Mutations in a minibinder against a bacterial rhodanese domain

The target was a bacterial rhodanese domain-containing protein, and the site was a surface of short helical stretches and loops. The binder was a 74-residue minibinder. All structures and binding effects were computed rather than measured, and they may be mistaken.

Target sequence: MNRSYKGDVTPAECWSALDSDEPAFLVDVRTTAEWNFVGFPLTPAGRAQPLFAEWQTYPSMSVDGSFAARVAEAITAAGGSPASPVYFLCRSGARSMSSAAALTDLGFENCFNILDGFEGPPDEEGHRGQIAGWKATGLPWRQK

Starting binder: QNYSGVRLSRRQGERILRYLKENKPDFTEEEEELFEAYFADEDDLPTFNDILDLINEKIGYPISEEVLERLVEQ

Computed backbone of the complex, before any changes:
């Protein structure tokens, strides 16, 4: 059975793709509270800024039915197109798979899921941010 | 130790959230949103230590392992 989006990449592979002359986009699909309390990713200097679009919204934590259209509009406004590479980031990879599929259904050709997300899976002791993900990889991020 | 790495259920999460709302002064909607986000994905429910770290480090409310264990066990 085929994946409903182009493919999976590591955070490091995503960084390399973002740090190129061809425009590529990072979309963080976590909640506003996660951005504020946990922190948020940065993109390479001189490249497109991260886009922020919640996949699930408080208080219901329901999937936003307008998600794909809003992301497509934001990418277009930032100079992208349906052919542009788009990399989706969430906490550990689940919301971002669904997000990548949603934008693909709208006609985007190069949507990728970022494996392990921002914080990654828990380690053997149940703590995140230690074994995989954007933070564990040592990529730039900021906390409010 | 007995709970290290153990995934919590949504029912356990609801109980813990109720405790926070009853005991943390000025518990905010944004703090509730953060807590809810940890339980939103059924395929990646938080561990006991995820929640211990969330409450102590992200929300900033000191909760002991003993108190959290009691909430999980109810």

In the starting model, binder helix 2 lay against target A33, F37, Y58 and M61. Binder D44, in a loop, met target R91, S92 and R128, while helix 3 ran along the target loop at E125 to R128. All mutations were in the binder. Each round was compared with the working design, the best found up to that point.

Round 1. Basically, L34F+A37S pushed predicted binding neither up nor down, and the working design was retained. In helix 2, binder F34 kept the leucine's contacts with target A33, E34 and F37 and also reached V38. Binder S37 stayed against target T31 and E34, adding a hydrogen bond to T31. These extra contacts brought no evident net gain.

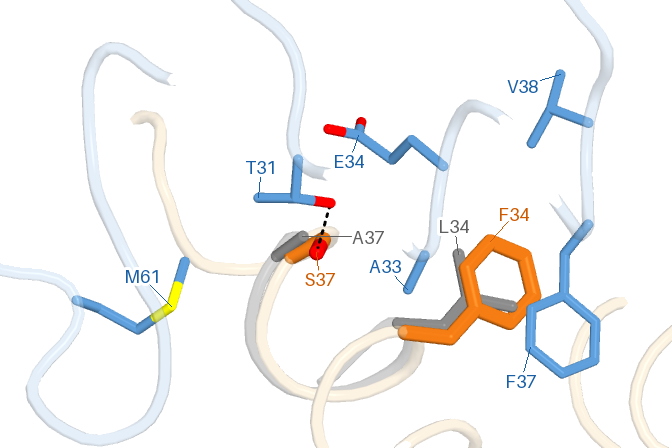
L34F+A37S beside target T31, A33, E34, F37 and V38, with old side chains gray, new ones orange and target residues blue. Only one of the repeated predictions is pictured each time, with dashes for its possible hydrogen bonds; the text counts only contacts that most of the models share.

Round 2. With R7V+E32L+D44E, the complex was predicted to form less readily, and the set was dropped. Binder V7 lost the arginine's contact with target P122, while L32 still touched target Y58. Binder E44, longer than aspartate, formed a salt bridge with target R95 in place of those with R91 and R128. That shift may have displaced the binder loop, since its T47 also lost contact with target G126.

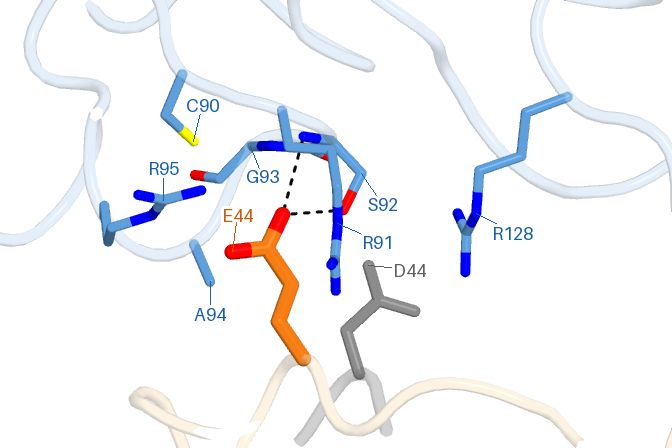
D44E among target R91, S92, G93, A94, R95 and R128.

Round 3. For binding to the target, Y38F+D53N was predicted to be harmful, and it was not kept. Binder F38 retained the backbone hydrogen bond to target R91 and also packed against that residue. In helix 3, binder N53 lost the aspartate's hydrogen bond to target H127, and nearby binder N50 or D50 backbone pairing with the target loop was absent, as was the contact of binder N49 with H127. A looser hold on this loop was a plausible cause, though neither mutation was tested alone.

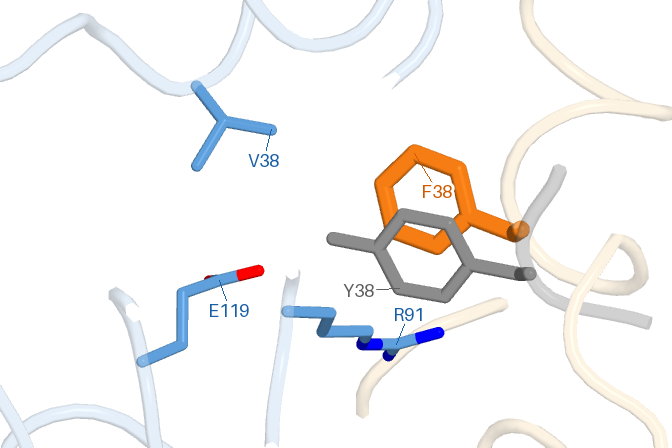
Y38F near target V38, R91 and E119.

Round 4. E33K+D44I pushed predicted binding sharply downward and was discarded. No reliable bound arrangement emerged, so the new contacts could not be read. Binder E33 had lain against target A33 and Y58, close to the like-charged E54, and reversing its charge might have seemed favorable. Isoleucine at binder position 44, however, could not reproduce the aspartate's salt bridges to target R91 and R128. Either mutation could have caused the loss.

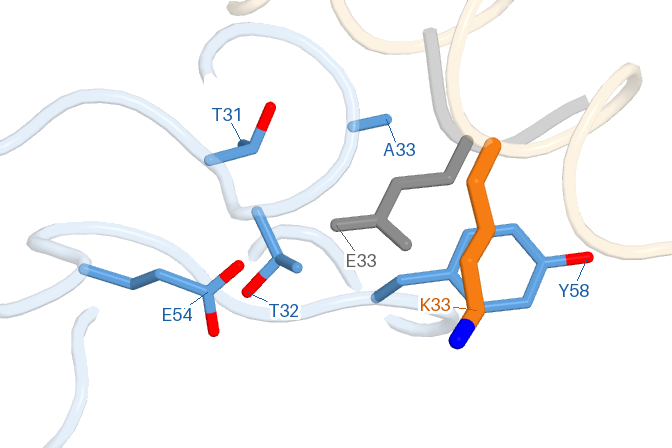
E33K with target T31, T32, A33, E54 and Y58.

Round 5. When the binder underwent S4A+G5N, its complex was expected to form more readily, and this became the working design. Both positions lay in the binder's N-terminal loop and had only grazed the target. Binder A4 remained marginal, but N5 settled against target E124 and G126. A small polar side chain plausibly suited this exposed, acidic loop, although the two mutations were not separated.

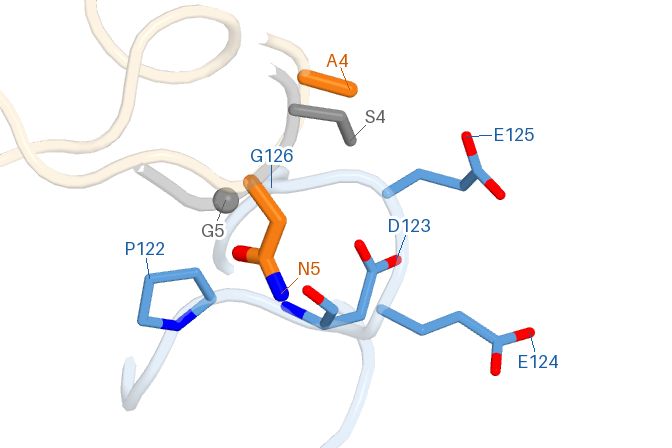
S4A+G5N beside the target loop from P122 to G126.

Round 6. For target binding, E31H+D50N was computed to be beneficial, and both mutations were carried forward. Binder H31 lay against target F37, as the glutamate had, but offered a ring in place of a negative charge. Binder N50 exchanged the salt bridge to target R128 for a hydrogen bond and kept its backbone pairing with G126. Binder Y38 also gained a hydrogen bond to target E119, and the backbone of binder D44 gained one to R128. Shedding acidic groups may have helped near a target loop that was itself acidic.

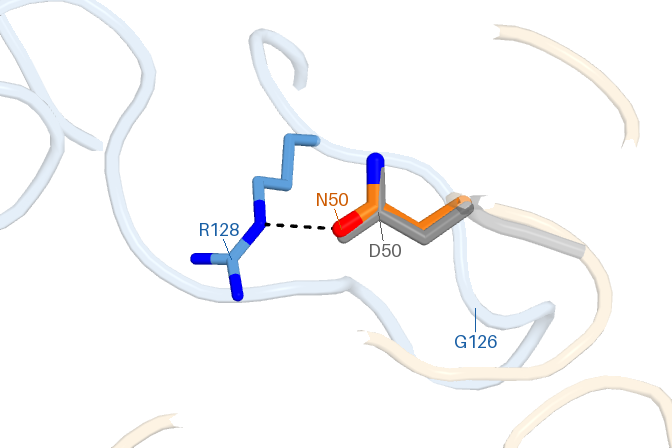
D50N with target G126 and R128.

Round 7. N5L+H31D drove predicted binding far downward and was rejected. Binder L5 touched target E124 and E125 instead of E124 and G126, placing a hydrocarbon side chain against acidic residues. Binder D31 scarcely reached target F37, and the backbone bond from binder D44 to target R128 disappeared. Both substitutions looked chemically ill-suited, but their shares of the loss were unknown.

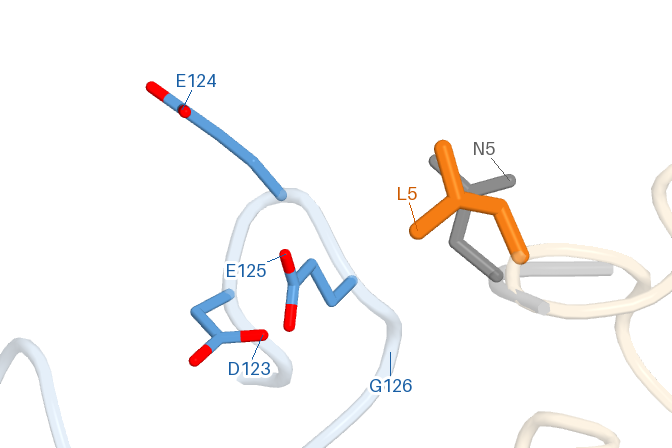
N5L beside target D123, E124, E125 and G126.

Round 8. With R7K+L34F, the complex was predicted to form about as readily, so the working design stood. Binder K7 made no stable contact, whereas the arginine had touched target P122 while lying near the like-charged R128. Binder F34 again extended to target V38. Unless the effects cancelled, neither the P122 contact nor the added bulk mattered much.

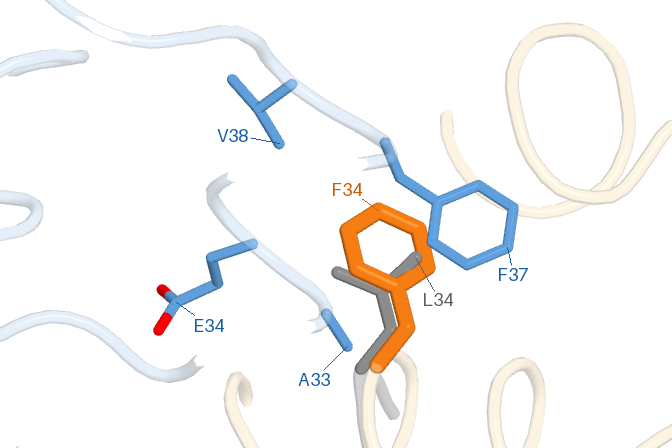
L34F against target A33, E34, F37 and V38.

Round 9. For binding, E30R+E32M+K58Y was predicted to be beneficial, and the set entered the working design. Binder R30 gave up target A33 and N36, kept F37 and gained T32. Binder M32 lay against target Y58 without the glutamate's hydrogen bond. In helix 3, the lysine had sat near the like-charged target K135; the new binder Y58 hydrogen-bonded to that residue and covered target F37 and V38. Replacing repulsion with a bond and aromatic packing offered a likely explanation, though no variant isolated it.

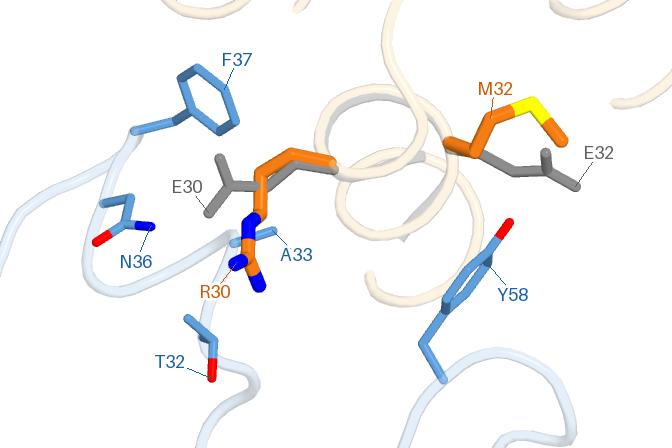
E30R+E32M with target T32, A33, N36, F37 and Y58.

Round 10. A4Y+R7Y+E33V pushed predicted binding steeply downward and was not adopted. Binder Y4 touched target E125 and Y7 preserved the P122 contact, but binder N5 lost target G126. Binder V33 still packed against target T31, A33 and Y58, yet could not make the hydrogen bonds that E33 by then formed with the backbone of target T32 and A33. Those bonds may have been worth more than relief from repulsion by target E54.

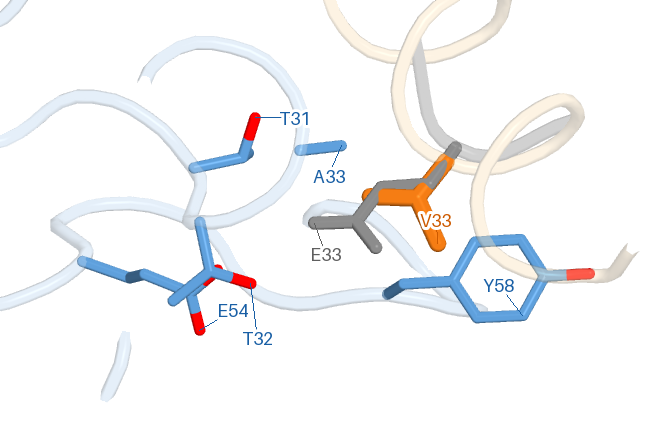
E33V among target T31, T32, A33, E54 and Y58.

Round 11. If the binder carried E33D+L34F, its complex was expected to form less readily, and the pair was dropped. Binder D33 hydrogen-bonded to target Y58 but no longer reached T31, T32 or A33, and binder M32 lost target Y58. Binder F34 added target V38 as before. Because L34F had appeared in neutral rounds, suspicion fell on the shorter acid, which kept the charge of glutamate without its reach.

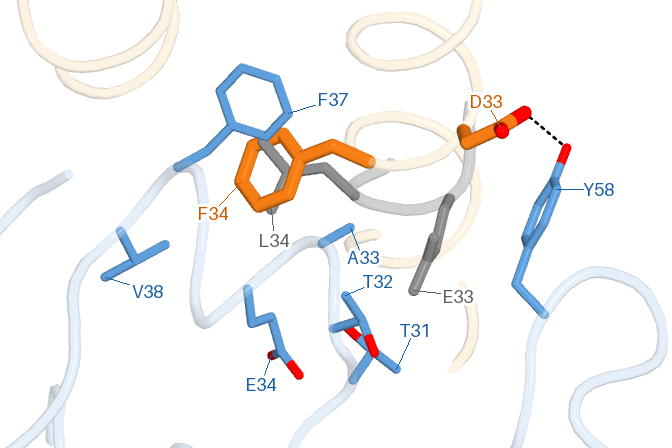
E33D+L34F with target T31, T32, A33, F37, V38 and Y58.

Round 12. For target binding, E36L+Y38A was computed to be essentially inconsequential, and the working design was unchanged. Binder L36 lay against target Y58 and M61, as the glutamate had. Binder A38 lost the tyrosine's contacts with target V38 and E119 but kept the backbone bond to R91. The bond from binder Y58 to target K135 also disappeared. The ring at position 38 thus appeared dispensable, unless L36 had compensated for it.

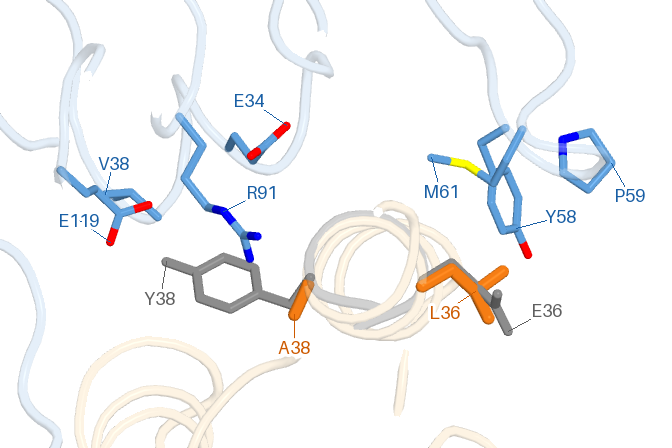
E36L+Y38A near target V38, Y58, M61, R91 and E119.

Round 13. E29L+Y38L+N49T sent predicted binding far downward and was discarded. In helix 2, binder L29 lost the hydrogen bond to target Y58 and hardly touched it, while L38 kept only the backbone bond to target R91. In helix 3, binder T49 still bonded to the backbone of target E125 and lay against G126 and H127, but binder N5 lost its contacts with that loop. A β-branched threonine may have fitted the helix poorly, although the contacts did not clearly explain so large a loss.

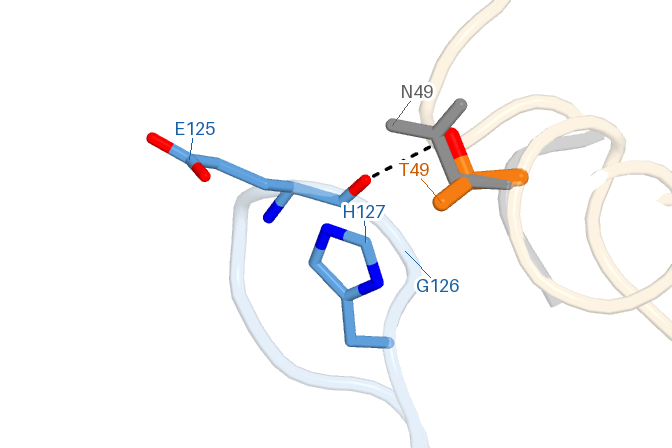
N49T beside target E125, G126 and H127.

Round 14. After E29L+L34M, the complex was predicted to form about as readily, and the working design was retained. Binder L29 this time packed against target Y58, without the glutamate's hydrogen bond. Binder M34 kept the leucine's contacts and added target V38, as phenylalanine had. This suggested that E29L alone had not caused the loss in round 13.

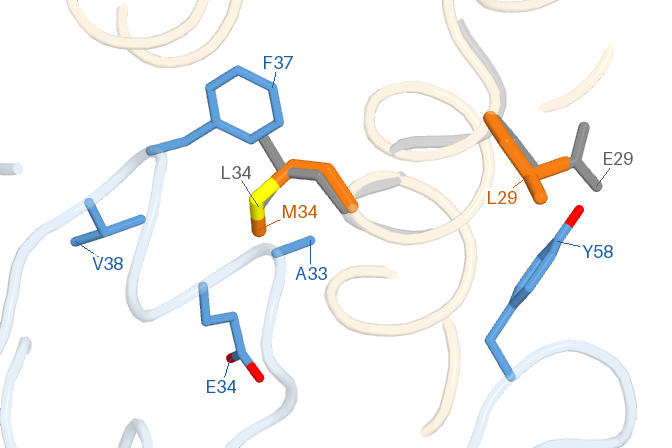
E29L+L34M with target A33, E34, F37, V38 and Y58.

Round 15. For binding, E29R+N49K was predicted to be harmful, and it was not kept. Binder R29 touched target Y58 without hydrogen-bonding to it. Binder K49 lay along target E125, G126 and H127 but lost the asparagine's bond to the E125 backbone, and it formed no salt bridge. Since L29 had been tolerated without its hydrogen bond, position 49 was the likelier cause, though arginine at 29 could also have contributed.

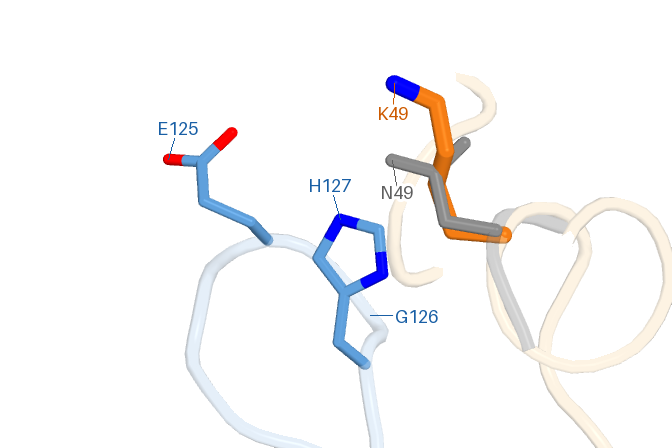
N49K beside target E125, G126 and H127.

Round 16. Basically, N5G+H31Q+D44E pushed predicted binding downward, and the set was rejected. Binder G5 lost the asparagine's packing and its hydrogen bond to the backbone of target E124. Binder Q31 still touched target F37. Binder E44 held target R91 and S92 but lost R128, as in round 2, suggesting that aspartate had the better length for engaging both arginines.

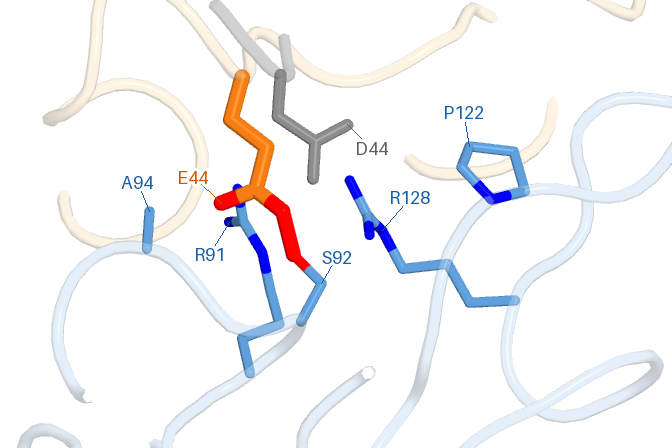
D44E with target R91, S92, A94, P122 and R128.

The best design overall came from round 9 and carried S4A+G5N+E30R+E31H+E32M+D50N+K58Y. Its predicted binding was far better than that of the starting binder, and its interface was modelled with confidence.

Final binder: QNYANVRLSRRQGERILRYLKENKPDFTERHMELFEAYFADEDDLPTFNNILDLINEYIGYPISEEVLERLVEQ

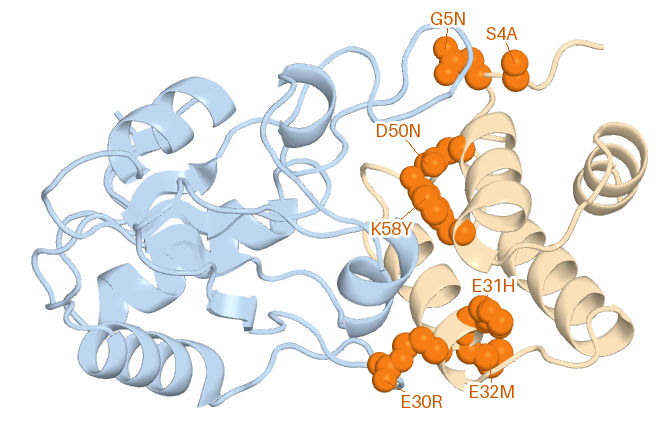
The whole final complex, with the target pale blue, the binder pale orange and side chains that differ from the start as orange spheres.

Because mutations always came in groups, the preferences at single positions remained inferences. The predictions favored two precisely sized acids on the binder: D44 between target R91 and R128, and E33 reaching the backbone of target T32 and A33. Along the target loop from E124 to R128, they favored small polar side chains, namely asparagine at binder positions 5, 49 and 50, with D53 bonding to target H127.

Around target F37 and V38, the predictions favored binder H31, R30 and Y58, with a hydrophobic residue at 34, where leucine, methionine and phenylalanine fared similarly. Binder M32 accompanied a gain against target Y58. Binder positions 7, 29, 36, 37 and 38 each accepted a substitution without evident cost, so extra contacts alone were a poor guide. The predictions argued against changing the length or charge of binder E33 or D44, placing leucine or glycine at 5 or an acid at 31, and replacing N49 with threonine or lysine.